# Tuning a nanobody against a clostridial Imm33 domain protein

The starting design is a 123-residue nanobody, modelled with CDR1, CDR2 and part of its framework against two neighbouring stretches of the target, while CDR3 reaches the C-terminal strand. The target is an immunity protein Imm33 domain-containing protein from Clostridium sp., possibly just one domain of it.

Target: MKKLKLKGEDIKPLLEWDGPSGCIATDKITVEGFKIGYMYREKPNPKYPDSGWRFFQGEESDEYIKDVKNSGIYDLNTICNYDPSIIPLLKSPYGVCYYRDKMGTFRGEKLK

Starting nanobody: QVQLVESGGGLVQAGGSLRLSCAASGANAGMALTTWFRQAPGKEREFVAAVNWDEGSTTYLPSVKGRFTISRDNAKNTVYLQMSSLKPEDTAVYYCGGLPDDSDPDLLWEFYWGQGTQVTVSS

The predicted pose of the binder on its target:
């Protein structure tokens, strides 16, 4: 069982999200406590209330990402508690990705 | 580059209303996303509201939902924040920010924001 950095009592309501709010984040964020360095929004998976958001520290290897044990499913508000800097970007259209430049500023581009 | 200019701030009594405006100008002034923030003295910046221009969907800070309404006028490239039932704790500098429309698939997007407008709610 994973030991998350934030417990349920640490999670504050940071946004009112209308619609599906599920997302995926790697353990680098939720277990190791790194800030988000790469994120993208894809078409939601219709099998669950999926926002389409996927969050990464940004230096994960391809092998790390491919192992589903290194990621989890969360509510968007939960991930906002780990890194509130993503909140302004969350209503971005599907097909966008963001990465941090050397200055730590998120830069956007098309996913494909 | 995009310039965002806020206006409509001022002094208002508790229970009152204000409408803030955020006008976008410059190259690629079309916006995919517009967001309102605020910062009170001694506090970190706080998300207030956002609108996705393509779908028209919005999201709000829980403490302002039902009191604040974000809206737009596409003809003017202007986003509004209608604030009602104002409380002293709403006192802050309010900023608009946003992400321009993707007009060039090879260009990097940057999130821009303005210089802010002061809202002061007196009891």
């Amino acid at each position: 069982m994973k030991k998350l950095k934030l417990k349920g009592e640490d999670i504050k309501p940071l946004l009112e999200w209308d619609g599906p709010s599920g997302c995926i984040a790697t353990d680098k964020i939720t277990v190791e406590g790194f800030k988000i360095g790469y994120m993208y929004r894809e078409k939601p998976n219709p099998k669950y209330p999926d926002s389409g958001w996927r969050f990464f520290q940004g230096e994960e290897s391809d092998e790390y990402i491919k192992d589903v044990k290194n990621s989890g499913i969360y509510d968007l508000n939960t991930i906002c508690n780990y890194d509130p800097s993503i909140i302004p970007l969350l209503k971005s259209p599907y097909g966008v990705c963001y990465y941090r430049d050397k200055m730590g500023t998120f830069r956007g581009e098309k996913l494909k | 580059q995009v310039q965002l200019v806020e206006s409509g701030g001022g002094l208002v009594q508790a229970g009152g209303s204000l409408r803030l405006s955020c006008a976008a100008s410059g190259a690629n002034a079309g916006m995919a996303l517009t967001t309102w923030f605020r910062q009170a003295p001694g506090k970190e910046r706080e998300f207030v509201a956002a609108v996705n221009w393509d779908e028209g969907s919005t999201t709000y800070l829980p403490s302002v939902k039902g009191r604040f309404t974000i809206s737009r006028d596409n003809a003017k490239n202007t986003v509004y924040l209608q604030m009602s039932s104002l409380k002293p704790e709403d006192t802050a500098v309010y900023y608009c920010g946003g992400l321009p429309d993707d007009s060039d698939p090879d260009l990097l997007w940057e999130f821009y924001w303005g210089q802010g407008t002061q809202v002061t709610v007196s009891s």

Numbering is sequential along each chain, not an antibody scheme. Binder Thr35, Phe37 and Phe47 meet target Ile87 and Pro88, while binder Leu33, Asn52 and Thr59 surround target Lys91. Binder Tyr60 and Trp109 make backbone hydrogen bonds with target Glu16 and Gly108, respectively.

All structures and outcomes here are computed, not measured in an assay. Each step makes two swaps in the binder and is compared with the reference, the best design so far.

## Step 1

Leu108 to Ser with Trp109 to Leu, both in CDR3, is predicted to improve binding and becomes the reference. Binder Leu109 keeps tryptophan's contacts with target Val96 and Gly108, including the backbone hydrogen bond, and adds Glu109. Neither residue at binder position 108 does more than graze the target. Smaller side chains may fit this strand more comfortably.

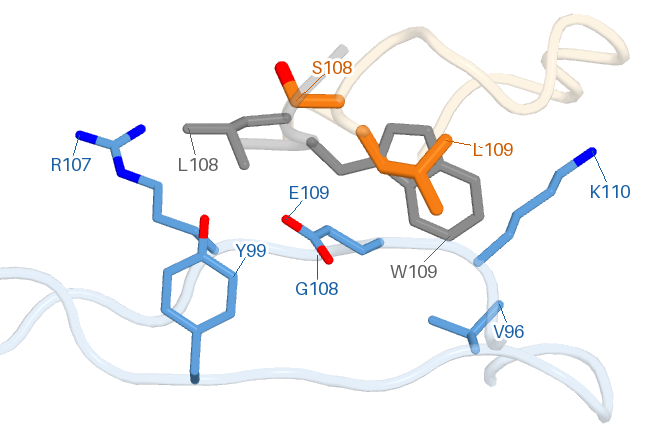
Trp109 to Leu and Leu108 to Ser beside target Val96, Gly108 and Glu109, with old side chains gray, new ones orange and target residues blue. Only one of the repeated predictions is pictured each time, with dashes for its possible hydrogen bonds; some don't hold up in repeat predictions, and the text doesn't count them.

## Step 2

Thr59 to Lys (CDR2) with Asp102 to Glu (CDR3) ranks far lower, and no reliable complex emerges. In the reference, binder Thr59 hydrogen-bonds to the backbone of target Glu16 and lies against Trp17 and Lys91, so lysine may be too long there, and repelled. Binder Asp102 bonds to target Lys110 through its backbone.

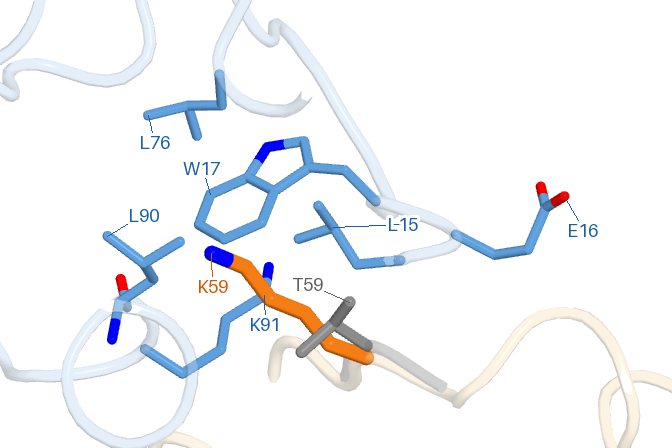
Thr59 to Lys, laid onto the earlier pose, near target Glu16, Trp17 and Lys91.

## Step 3

Ser57 to Asp (CDR2) with Leu109 to Gln is predicted to impair binding severely. The variant cannot be placed with confidence. It gives up the serine that hydrogen-bonds to target Lys91 and puts a polar group where leucine meets target Val96; either could matter.

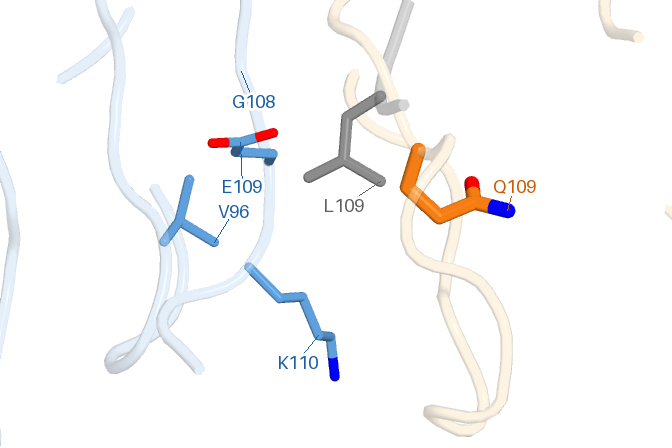
Leu109 to Gln near target Val96, Gly108 and Glu109.

## Step 4

Ala32 to Leu (CDR1) with Leu107 to Val (CDR3) ranks far higher and is the new reference. Binder Leu32 offers more hydrophobic surface to target Pro93, while position 107 stays off the target. Elsewhere, binder Asp101 gains a salt bridge with target Lys110, and binder Ser108 a hydrogen bond to the backbone of target Gly108. CDR3 may have settled better, though neither swap can be credited alone.

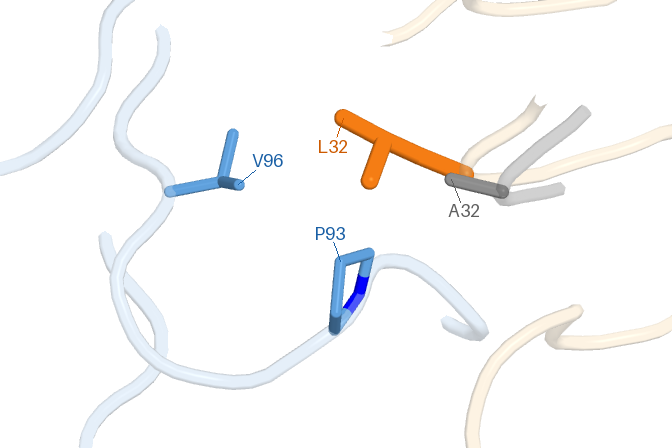
Ala32 to Leu beside target Pro93 and Val96.

## Step 5

Thr35 to Leu (CDR1) with Thr59 to Phe ranks much lower, leaving no trustworthy pose. In the reference these threonines hydrogen-bond to the target backbone at Pro88 and Glu16, respectively. The larger replacements have no hydroxyl to offer, a plausible cause.

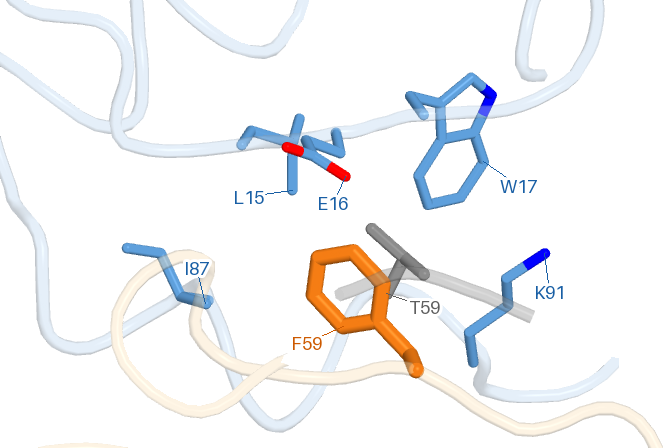
Thr59 to Phe near target Leu15, Glu16, Trp17 and Lys91.

## Step 6

Asn52 to Asp (CDR2) with Leu99 to Lys (CDR3) is predicted to impair binding heavily, with no dependable placement. Binder Asn52 hydrogen-bonds to the backbone of target Lys91, and aspartate lacks its donor group. Lysine also brings charge to where binder Leu99 rests against target Tyr98.

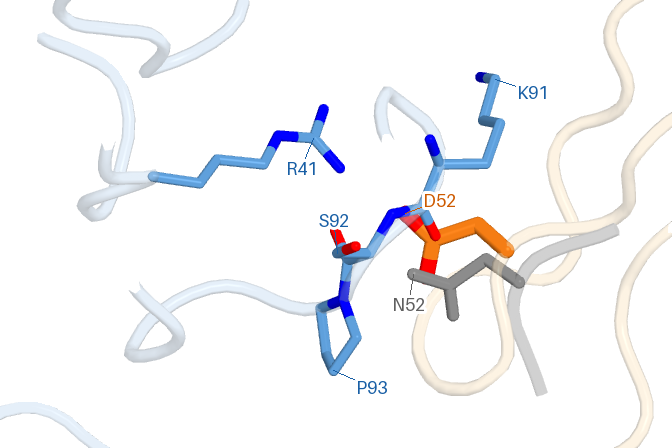
Asn52 to Asp, laid onto the earlier pose, near target Lys91, Ser92 and Pro93.

## Step 7

With Leu32 to His and Ser108 to Leu, the design ranks far lower. Histidine still meets target Pro93, but binder Leu108 loses serine's hydrogen bond and makes no lasting contact. Binder Asp102 replaces Asp101 in the salt bridge to target Lys110, suggesting that CDR3 shifts.

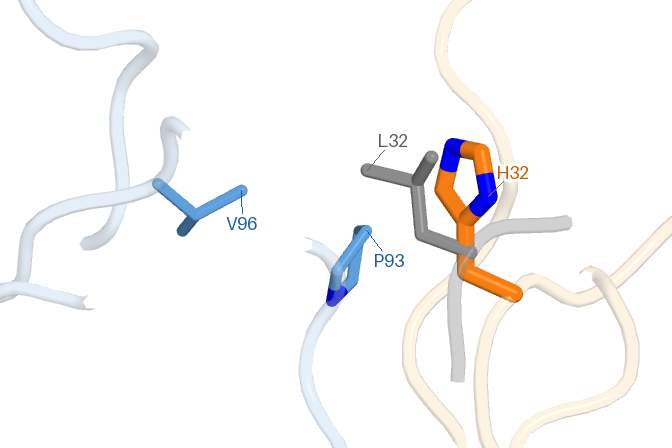
Leu32 to His beside target Pro93 and Val96.

## Step 8

Asp101 to Gly with Ser108 to Gly, both in CDR3, ranks lower. The salt bridge to target Lys110 and the hydrogen bond to target Gly108 disappear, as does binder Glu110's bridge to target Arg107. Two glycines may also loosen the loop.

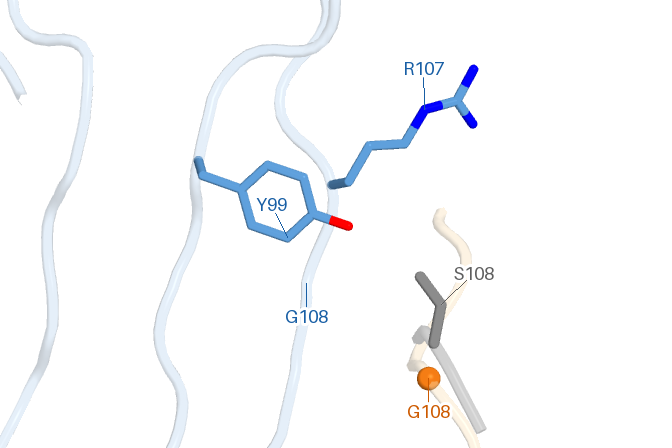
Ser108 to Gly near target Tyr99, Arg107 and Gly108.

## Step 9

Asn52 to Ser with Leu109 to Met is predicted to impair binding greatly. Serine, perhaps too short, only brushes target Lys91 and loses the hydrogen bond to its backbone. Methionine keeps leucine's contacts, although neighbouring binder Ser108 loses its hydrogen bond.

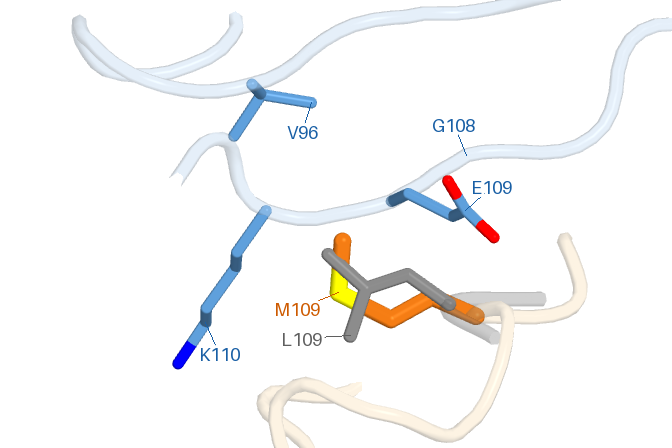
Leu109 to Met beside target Val96, Gly108 and Glu109.

## Step 10

Ser108 to Leu with Leu109 to Trp ranks far lower, and the pose becomes uncertain. This undoes step 1 and removes binder Ser108's hydrogen bond to target Gly108. Both comparisons favor the smaller pair at this strand.

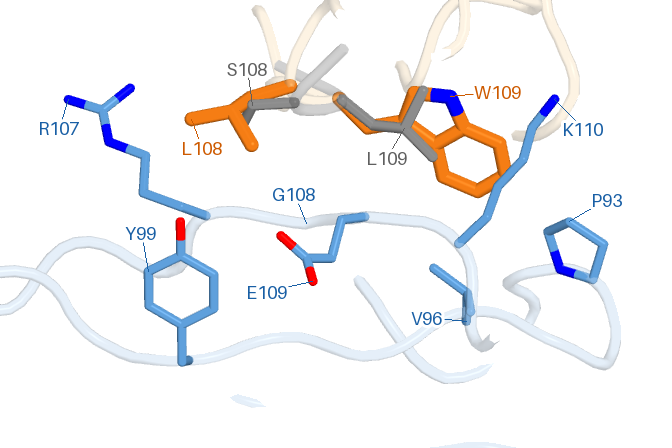
Leu109 to Trp and Ser108 to Leu near target Val96, Arg107, Gly108 and Glu109.

## Step 11

Ser57 to Thr with Thr58 to Pro, both in CDR2, ranks much lower. Binder Thr57 touches target Asp18 and bonds to Lys91 through its backbone instead, while Pro58 loses threonine's faint contacts. Binder Thr59 also loses its hydrogen bond to target Glu16. Proline or the branched threonine may distort this stretch.

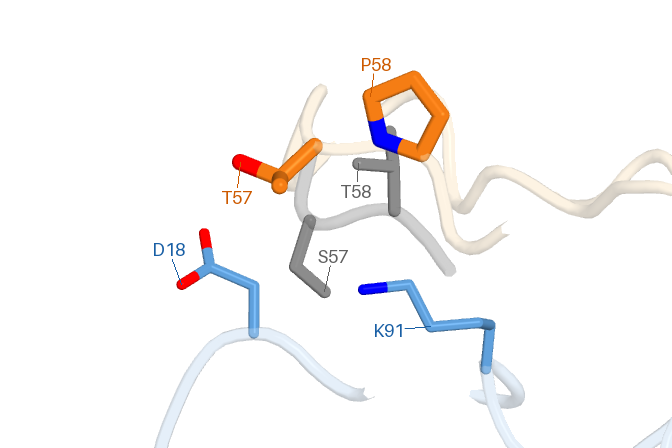
Ser57 to Thr and Thr58 to Pro near target Asp18 and Lys91.

## Step 12

For Leu109 to Ser with Phe111 to Leu (CDR3), the prediction is sharply impaired binding. Binder Ser109 keeps the backbone bond to target Gly108 but no longer packs against the strand, and binder Ser108's hydrogen bond goes. Binder Leu111 still meets target Leu89. Reduced nonpolar surface may be the cost.

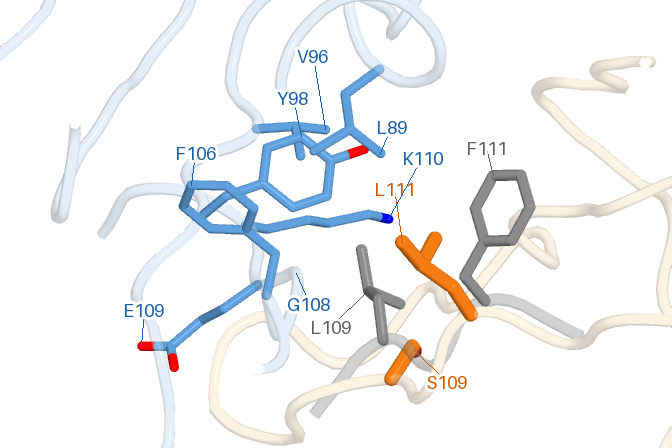
Leu109 to Ser and Phe111 to Leu near target Leu89, Tyr98, Gly108 and Glu109.

## Step 13

Glu55 to Asp (CDR2) with Ser103 to Asp (CDR3) is predicted to improve binding and takes over as the reference. Neither aspartate holds a contact with the target, and glutamate only skimmed target Arg41. Binder Asp54 now meets target Pro93, and binder Thr59 reaches target Leu15. The effect looks indirect, and the contacts do not clearly explain it.

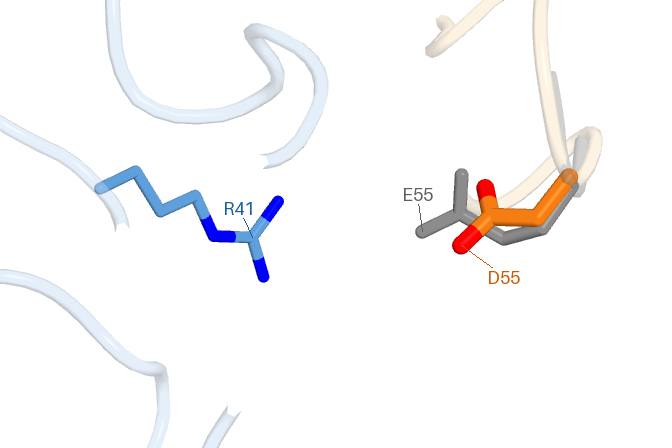
Glu55 to Asp near target Arg41.

## Step 14

Ser57 to Ala with Asp106 to Glu (CDR3) ranks lower. Alanine still touches target Lys91, but the hydrogen bond is gone. Binder Glu106 loses aspartate's salt bridge to target Lys112 despite having the same charge, so length may matter.

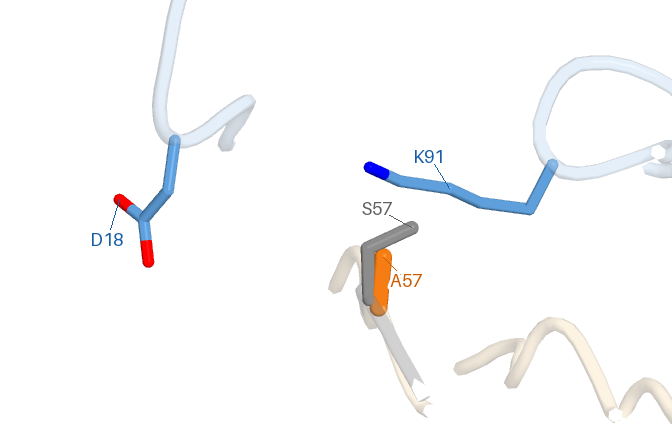
Ser57 to Ala near target Asp18 and Lys91.

## Step 15

Thr59 to Tyr with Leu99 to Phe ranks far lower. Tyrosine hydrogen-bonds to the target backbone at Ile87, Pro88 and Leu90 instead of Glu16, and phenylalanine adds target Leu89 to its Tyr98 contact. However, binder Ala50 loses its contact with target Lys91, and binder Ser57 its hydrogen bond to it. The rings may gain contacts by displacing their neighbours.

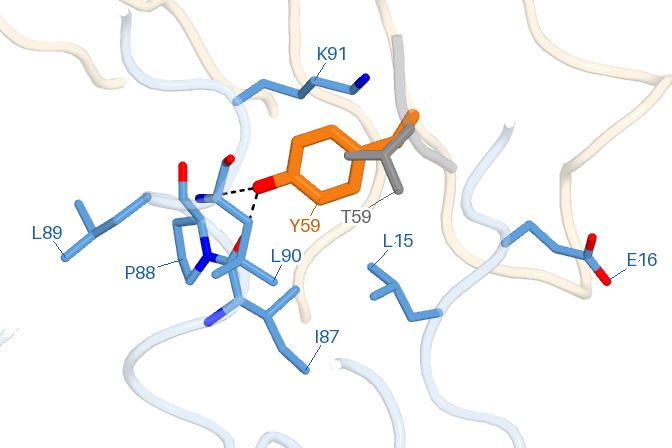
Thr59 to Tyr among target Leu15, Glu16, Ile87, Pro88, Leu90 and Lys91.

## Step 16

Leu33 to Met (CDR1) with Val51 to Asp (CDR2) is predicted to impair binding badly. Methionine keeps target Leu89 and Lys91 and adds Ser92, while aspartate loses valine's slight touch on Lys91. Binder Thr35 and Phe47 both let go of target Pro88. Position 51 usually faces the nanobody core, where a charge could disturb this face.

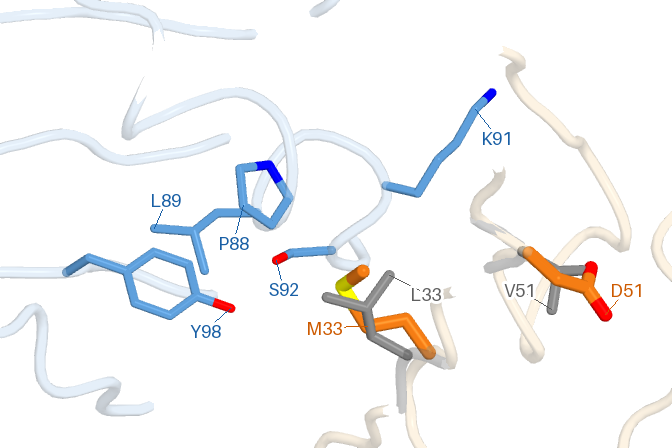
Leu33 to Met and Val51 to Asp near target Pro88, Leu89, Lys91 and Ser92.

## Step 17

Thr59 to Phe with Ser108 to Glu ranks much lower. Glutamate trades serine's bond to target Gly108 for a salt bridge with Arg107 and a hydrogen bond to Tyr99. Phenylalanine reaches target Ile87 and Leu90, but binder positions 59 and 60 both lose their hydrogen bonds to target Glu16. The new contacts apparently do not compensate.

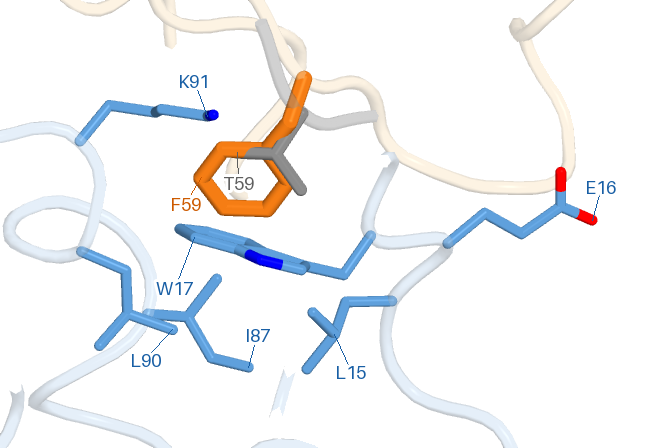
Thr59 to Phe among target Leu15, Glu16, Trp17, Ile87, Leu90 and Lys91.

## Step 18

Asp101 to Gln with Ser108 to Tyr ranks lower. Neutral glutamine loses the salt bridge to target Lys110, and tyrosine only skims target Arg107 through Glu109, without serine's hydrogen bond. The same two links go in step 8, suggesting that at least one matters.

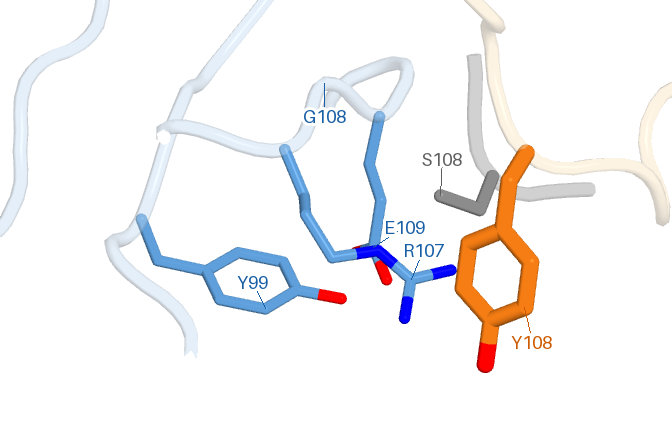
Ser108 to Tyr near target Tyr99, Arg107, Gly108 and Glu109.

## What this target wants from a binder

The best design comes from step 13 and ranks far higher than the start, with a confidently predicted interface. It carries Ala32 to Leu, Glu55 to Asp, Ser103 to Asp, Leu107 to Val, Leu108 to Ser and Trp109 to Leu.

Final nanobody: QVQLVESGGGLVQAGGSLRLSCAASGANAGMLLTTWFRQAPGKEREFVAAVNWDDGSTTYLPSVKGRFTISRDNAKNTVYLQMSSLKPEDTAVYYCGGLPDDDDPDVSLEFYWGQGTQVTVSS

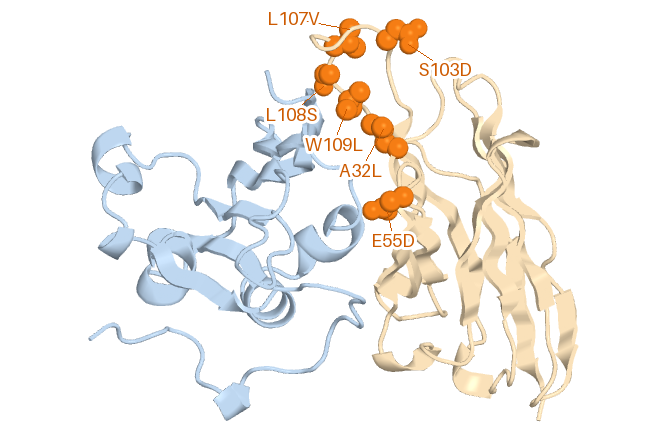
The final complex, with the target pale blue, the binder pale orange and side chains that differ from the start as orange spheres.

Because swaps come in pairs, preferences at single positions are inferences. Around target Glu16, Pro88 and Lys91, the predictions favor compact, neutral hydrogen-bonding side chains: binder Thr35, Asn52, Ser57 and Thr59. They favor nonpolar partners nearby, with binder Leu32 at target Pro93, Phe37 and Phe47 at Pro88, Leu33 and Phe111 at Leu89, and Leu99 at Tyr98.

Along the target's C-terminal end, they favor a small hydroxyl at binder 108 and a medium, branched hydrophobe at 109. Binder Asp101, Asp106 and Glu110 supply negative charge for target Lys110, Lys112 and Arg107, respectively.

The predictions argue against bulky residues at binder 59 and 108, charge at 51 or 99, and extra contacts gained at the expense of hydrogen bonds to the target's backbone.